Biochemist: The target is an N-acetyltransferase, with this sequence: MTDDFAPVTATTASTPPEGHTEVRHDETVRRYTLWLDGQPAGLADYVLSPTTVRFTHTEIDPKFRRRGLAGVLIEHALTDVCTNTRLRVIPQCPYVATWIDDHAEYQELLSRGL

The starting minibinder is: SLREILRLFRLQLRSRLEMYMYWFRNFLERRARRRAGGGEEEEEEDDDMSPEEYLEWIRKQLISFLRNFIRNYLQ

This is the structural model for those sequences.
């Protein structure tokens, strides 16, 4: 499935037109939360094992759909896993699975340690 | 342990419910302004949703959360 959100077309991937986005990682809740202009706009929950991080659910406030926000959230979360852990990603969430299918640079996360 | 799993469940459920309540309240407030203001243009992606449809969407997300939690932590 392609991303239903309207992608930002530009040479920079970090400047969506819909305001200031920030992704915060709450390790206690095991969640990445997307904030738009200081308001909670979405989430990605995960489950940890010693060798994997399983992304189980991704949601965006229906008000903000089709603005590419799921992509912003997922890109941040996967980059964090790639950079700061050795964990293998299990994309149980369809948003994450589709996003990885569309972005080859993250596909190696699916086979780490195998 | 079961105690740690139940604590995580309560944390995840509480924070999720707080977020949905915040989103739904904002949705209702926008809807009330449109009805009171008459004819004001609304540009949000959820403009076509009724309150009943919004609550059904929330219910589906909660069921999915519960199902996933049971599958991943209580199996």

Every structure and binding outcome here is a prediction from a modelled interface, not a measurement.

The first mutant is R7E/Q61L. Binder R7, in helix 1, grazes target T28; Q61, in helix 2, hydrogen-bonds to target H57 and rests against E59. What is the impact on binding strength?

Structural biologist: Predicted strength is about the same, so the starting design remains the template, our best so far. E7 makes no lasting contact. L61 still meets target E59 but cannot hydrogen-bond to H57, and binder Y20 loses hold of E59. Those links appear dispensable here.

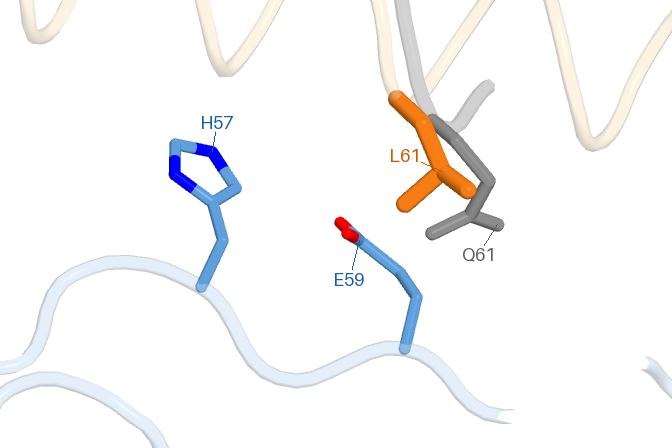
Q61L beside target H57 and E59, with the old side chain gray, the new one orange and target residues blue. These views use one predicted model apiece and draw its polar contacts as dashes; the discussion ignores those that don't recur across predictions.

Biochemist: Binder Y22, in helix 1, hydrogen-bonds to target Q39 and lies against Q39 and P40. Is Y22W likely to reinforce the interaction?

Structural biologist: No, it is predicted to undermine it severely. Tryptophan keeps only P40, and helix 2 loses hydrogen bonds to target H57 and Q92. The larger ring may shift the whole binder.

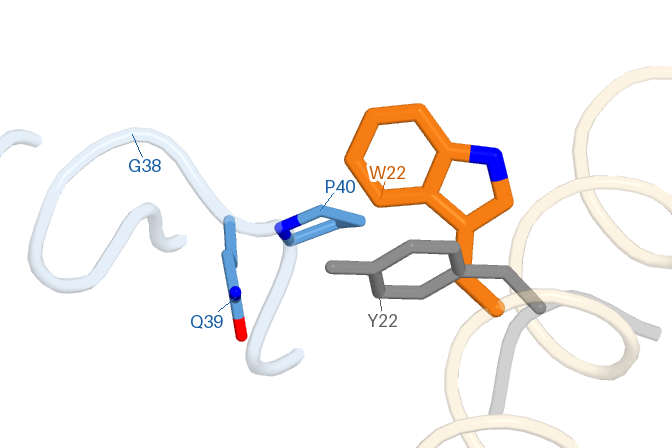
Y22W near target G38, Q39 and P40.

Biochemist: In helix 1, L8 touches target V29 and R30, and M19 touches target P40 and L43. Does L8Y/M19I weaken or strengthen binding?

Structural biologist: Neither; the prediction is steady. Y8 hydrogen-bonds to the target's V29 backbone and still meets its R30, while I19 contacts target R31 and L43. Either substitution could be masking the other's effect.

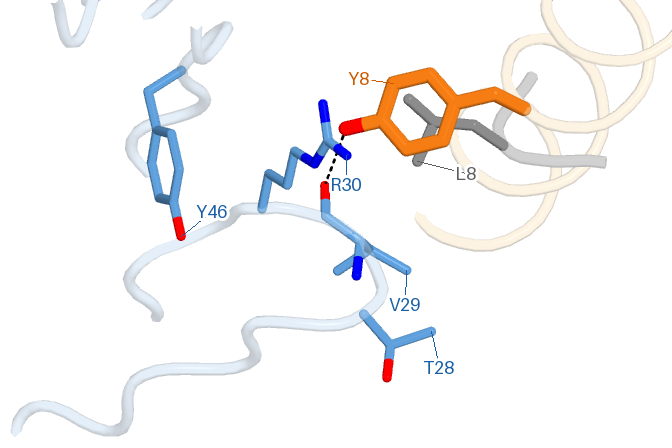
L8Y among target T28, V29, R30 and Y46.

Biochemist: M19A/F65L changes that methionine along with helix 2's F65, which brushes target D45. Does affinity improve?

Structural biologist: No, predicted affinity drops sharply, and no reliable binding pose emerges. Both substitutions remove hydrophobic bulk, which could cost target contact or support between the helices, but I cannot apportion the blame.

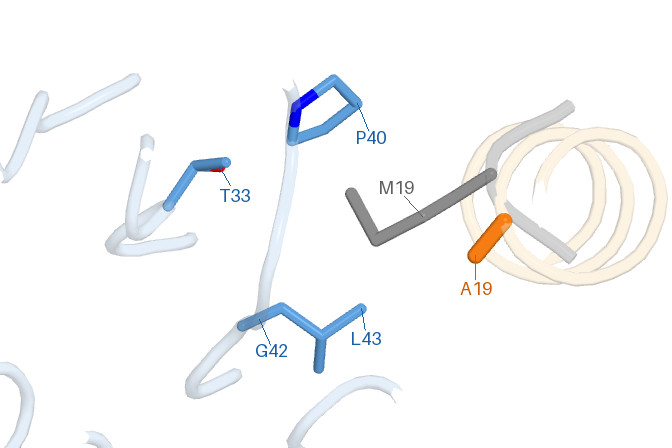
M19A, laid onto the template's pose, near target T33, P40, G42 and L43.

Biochemist: Binder S15, in helix 1, hydrogen-bonds to target R31. How does S15D affect binding strength?

Structural biologist: It is predicted to be unaffected. Aspartate might seem a natural partner for arginine, yet it only skims target R31 and V29, forming no salt bridge.

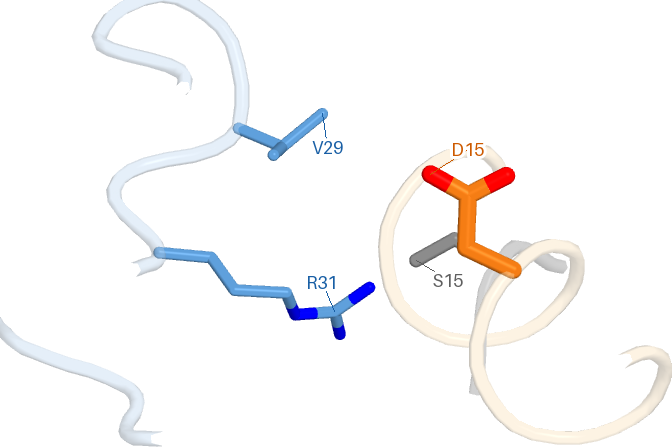
S15D beside target V29 and R31.

Biochemist: Next is E45D/N68Q. The binder's loop residue E45 makes a backbone hydrogen bond with target K63, touches R65 and R66, and salt-bridges R66. N68, in helix 2, hydrogen-bonds to target Q92 and the T56 backbone. Is the interaction reinforced?

Structural biologist: Yes, it is predicted to be, and this becomes the template. Binder D45 keeps the K63 bond, adds hydrogen bonds to target R65 and the R66 backbone, and salt-bridges R67. Q68 retains only Q92, and binder Y22 leaves target Q39. The shorter acid may fit this basic loop better, though neither substitution is isolated.

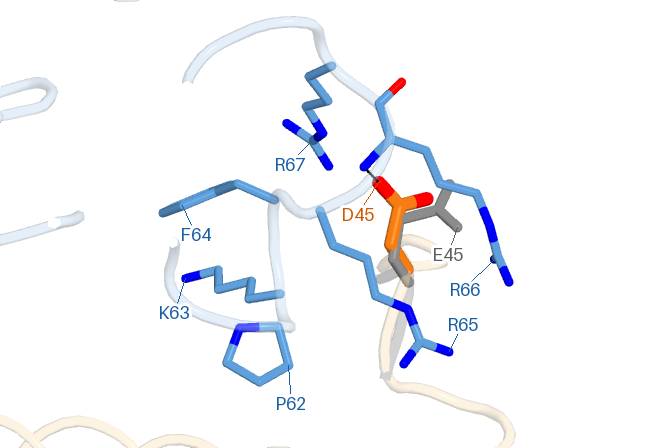
E45D along the target loop from P62 to R67.

Biochemist: Binder Y22 now touches just target P40, while loop residue E44 touches target K63 and salt-bridges R67. Does Y22E/E44R weaken or strengthen binding?

Structural biologist: It weakens it greatly in the prediction. E22 still reaches P40, but R44 finds no stable partner, and binder D45 loses its backbone bond to K63. Charge repulsion is plausible, as is a cost from losing the tyrosine ring.

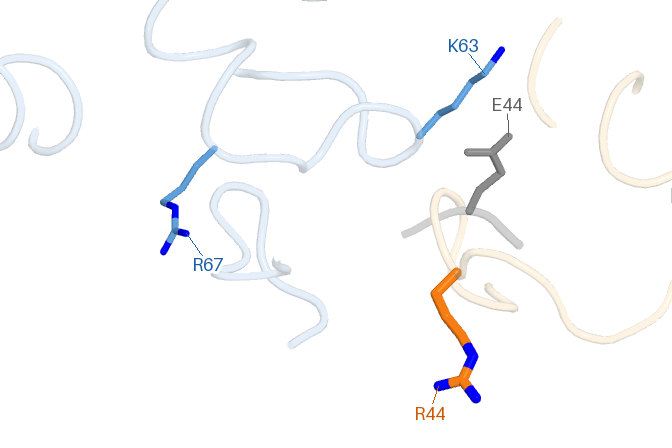
E44R near target K63 and R67.

Biochemist: The binder's loop residue D46 lies against target P62 and K63, close to the like-charged D61. Does D46W improve affinity?

Structural biologist: No, computed affinity falls steeply. Tryptophan keeps P62, but binder E44 loses target K63 and R67, and binder D45 loses its K63 bond. The aspartate may be positioning its neighbours.

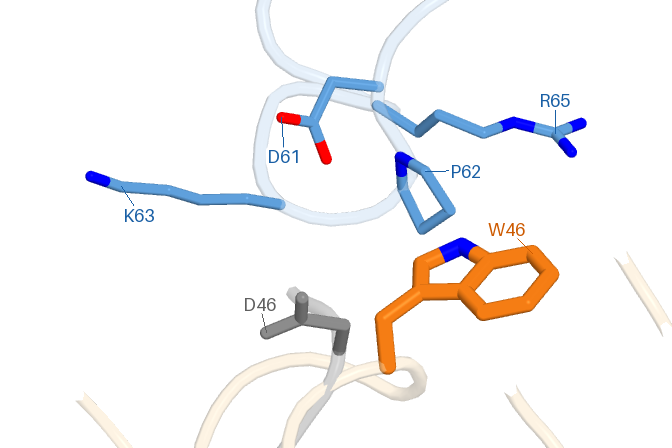
D46W beside target D61, P62, K63 and R65.

Biochemist: Binder Q68 hydrogen-bonds to target Q92. What does Q68I do to binding strength?

Structural biologist: Little, by the prediction. Isoleucine settles against target T56 and H57, and binder R16 and F65 also gain contact with H57. Packing seems to compensate for the lost hydrogen bond.

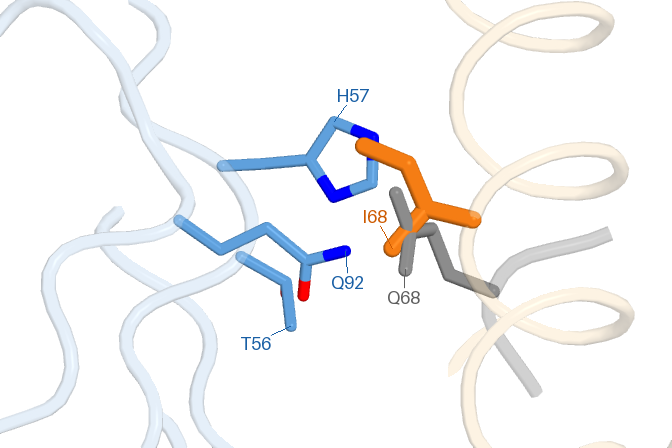
Q68I near target T56, H57 and Q92.

Biochemist: Binder D45 engages target K63 and R65 through R67. Y73, in helix 2, hydrogen-bonds to target R30 and touches V47. Is D45G/Y73Q likely to reinforce the interaction?

Structural biologist: No, it is likely left as is. Glycine keeps the bonds to K63 and R65, which need only its backbone. Q73 makes no persistent contact, but binder Q12 gains hydrogen bonds to target R30 and R31, perhaps offsetting the losses.

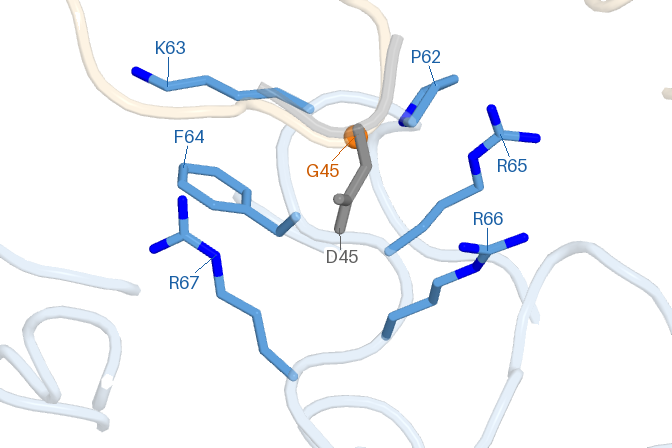
D45G along the target loop from P62 to R67.

Biochemist: The binder's R30, in helix 1, leans on target K63 despite their shared charge. Does R30K weaken or strengthen binding?

Structural biologist: It weakens predicted binding. Lysine hardly reaches K63, binder E44 loses target K63 and R67, and binder W23 loses I60. Since the charge is unchanged, arginine's reach or shape probably matters.

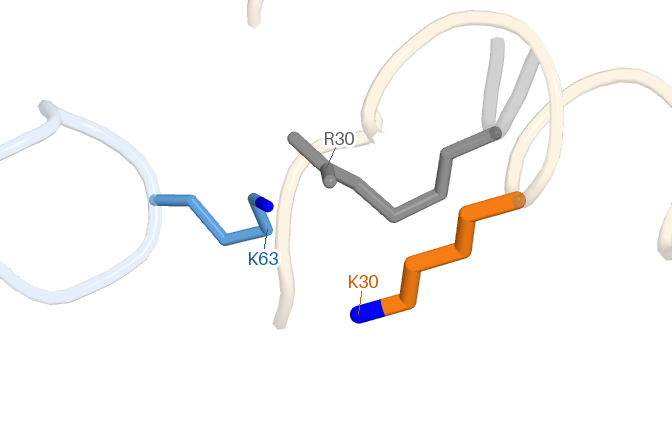
Binder R30K beside target K63.

Biochemist: In this template, binder M19 rests on target L43. Does M19P improve affinity?

Structural biologist: No, predicted affinity plunges, with no dependable pose. Proline lacks the backbone NH that a helix needs, so it probably distorts helix 1.

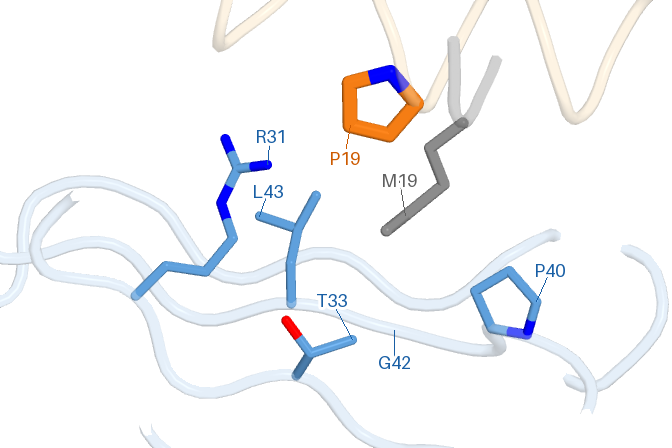
M19P near target R31, T33, P40, G42 and L43.

Biochemist: Back to binder D46, against target P62 and K63. What is the impact of D46Y?

Structural biologist: Predicted binding strength decreases sharply. Tyrosine contacts target R65 instead, and binder E44 and D45 lose the same contacts as with tryptophan. Again, the loop appears displaced.

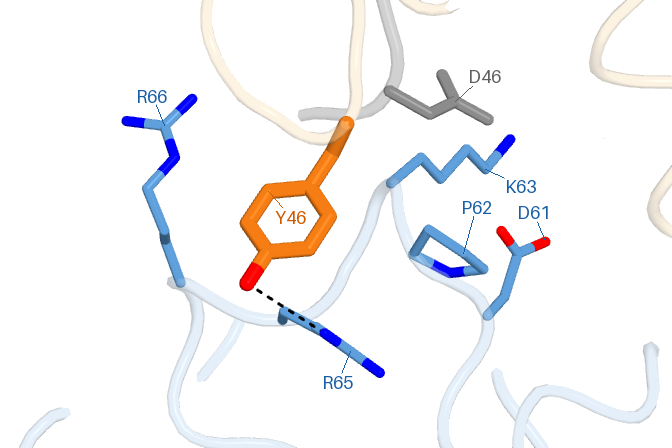
D46Y among target D61, P62, K63, R65 and R66.

Biochemist: D46N keeps roughly the same size beside target P62 and K63 but removes the charge. Is the interaction reinforced?

Structural biologist: No, it is likely undermined, and badly. Asparagine holds no steady contact, and the same neighbouring links vanish. Bulk alone therefore cannot explain the losses at this position; the negative charge seems to count in this template.

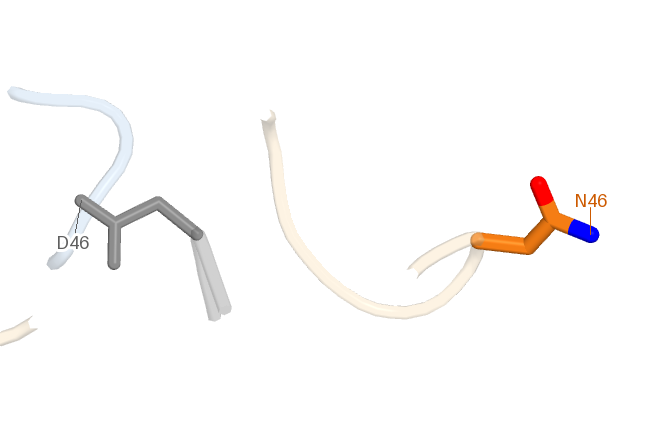
D46N, with the old binder laid onto the new pose and no target residue close enough to draw.

Biochemist: Does M19I alone, replacing the methionine on target L43, weaken or strengthen binding?

Structural biologist: It strengthens predicted binding and becomes the template. Isoleucine only brushes target R31 and L43, so contacts don't explain the gain. A less flexible hydrophobic side chain might help. Its earlier neutral showing came with L8Y, on a different template.

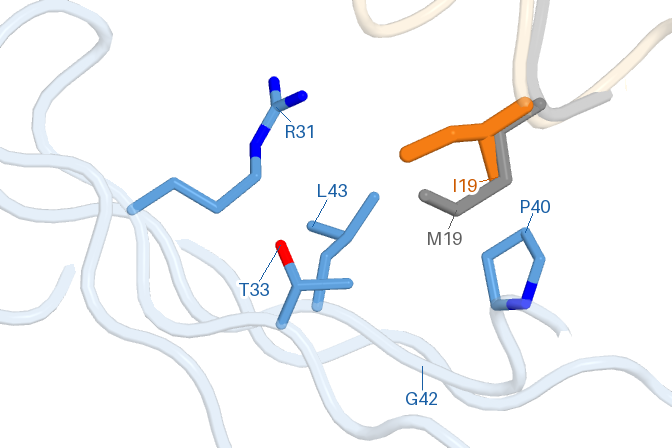
M19I near target R31, T33, P40, G42 and L43.

Biochemist: D46E keeps the binder's charge next to target D61, P62 and K63, on a longer side chain. Does affinity improve?

Structural biologist: No, modelled affinity drops, though less drastically than with the uncharged replacements. Glutamate keeps K63 but loses P62, and binder D45 loses its backbone bonds to target K63 and R65. Length apparently matters as well as charge.

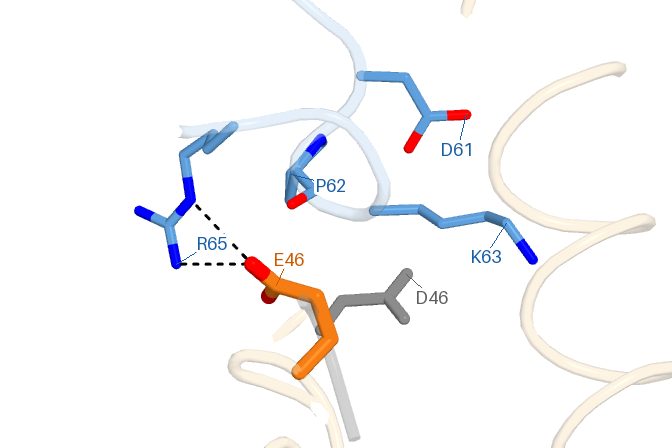
D46E beside target D61, P62, K63 and R65.

Biochemist: Now W23N/E44G. W23, in helix 1, hydrogen-bonds to the target's P40 backbone and covers A41, G42, I60 and D61. Binder E44 contacts target K63 and R67. What happens to binding strength?

Structural biologist: It is predicted to increase, giving a new template. N23 keeps the P40 bond and adds hydrogen bonds to target Q39 and D61. G44 has no lasting contact, and binder D45 loses its bonds to target K63, R65 and R66. Meanwhile binder I19, M49 and Y54 gain target P40, P62 and D61, respectively. The grip seems to shift toward the helices, though neither substitution can take sole credit.

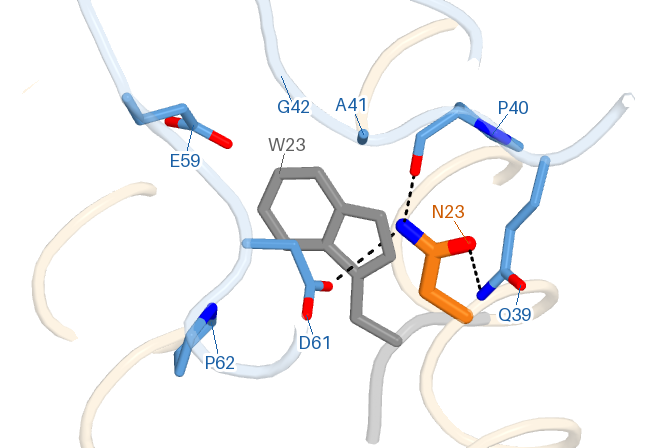
W23N among target Q39, P40, A41, G42, E59, D61 and P62.

Biochemist: L11, in helix 1, skims target T28 and V29, while binder Q68 touches target T56 and hydrogen-bonds to Q92. Is L11F/Q68S likely to reinforce the interaction?

Structural biologist: No, it is predicted to undermine it heavily. F11 sits more fully against T28 and V29, but S68 scarcely reaches its partners. Binder W57 loses target E59, and binder Q61 loses H57. Serine may be too short, or phenylalanine may tilt the binder.

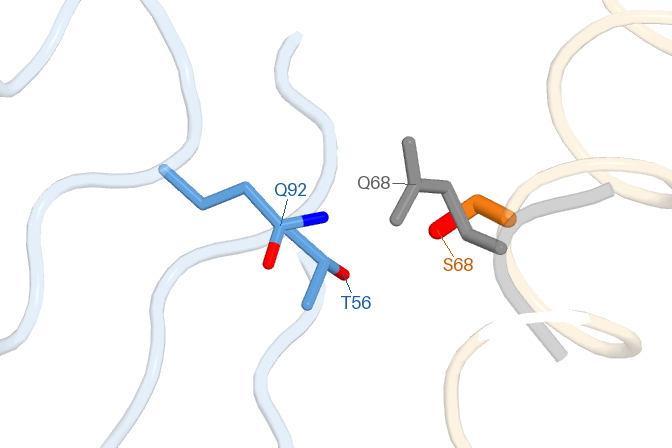
Q68S near target T56 and Q92.

Biochemist: Binder D46 now only grazes target R65. Does D46R weaken or strengthen binding?

Structural biologist: Neither; predicted binding holds steady, and the template stays. Arginine makes no stable contact. With the neighbouring loop contacts largely gone already, the aspartate probably has little left to support.

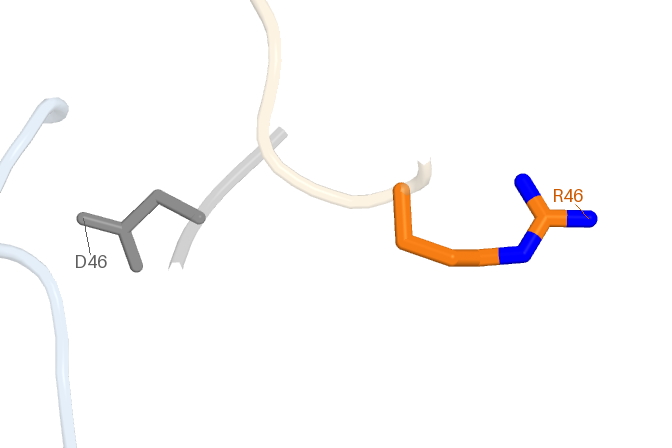
D46R, with the old binder laid onto the new pose and no target residue close enough to draw.

Biochemist: Which design is best overall?

Structural biologist: The one carrying M19I/W23N/E44G/E45D/N68Q, which has a confidently modelled interface and is predicted to bind far better than the start: SLREILRLFRLQLRSRLEIYMYNFRNFLERRARRRAGGGEEEEGDDDDMSPEEYLEWIRKQLISFLRQFIRNYLQ

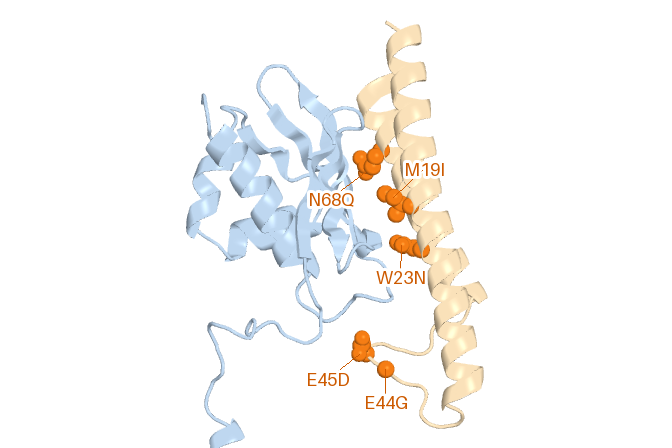
The final complex, target pale blue and binder pale orange, with side chains that differ from the start as orange spheres.

Biochemist: What does this target want from a binder?

Structural biologist: The predictions favor two helices laid across its strands and adjoining loops. On helix 1, they favor hydrophobic I19 and aromatic Y22 against target P40, and polar N23, selected together with G44, bonding to target Q39, P40 and D61. Binder R16 salt-bridges target D45 and E59, though that pairing is untested. On helix 2, the likewise untested aromatics Y54 and W57 cover target D61 and P62. Binder position 68 accepts glutamine or isoleucine, both big enough to reach target T56.

The predictions disfavor proline at binder position 19, tryptophan at 22 and lysine at 30. Small side chains at 19 or 68 are suspect, but appear only in double mutants. While the binder's loop grips the target's basic K63 to R67 stretch, aspartate is favored at 46; once that grip loosens, even arginine is tolerated.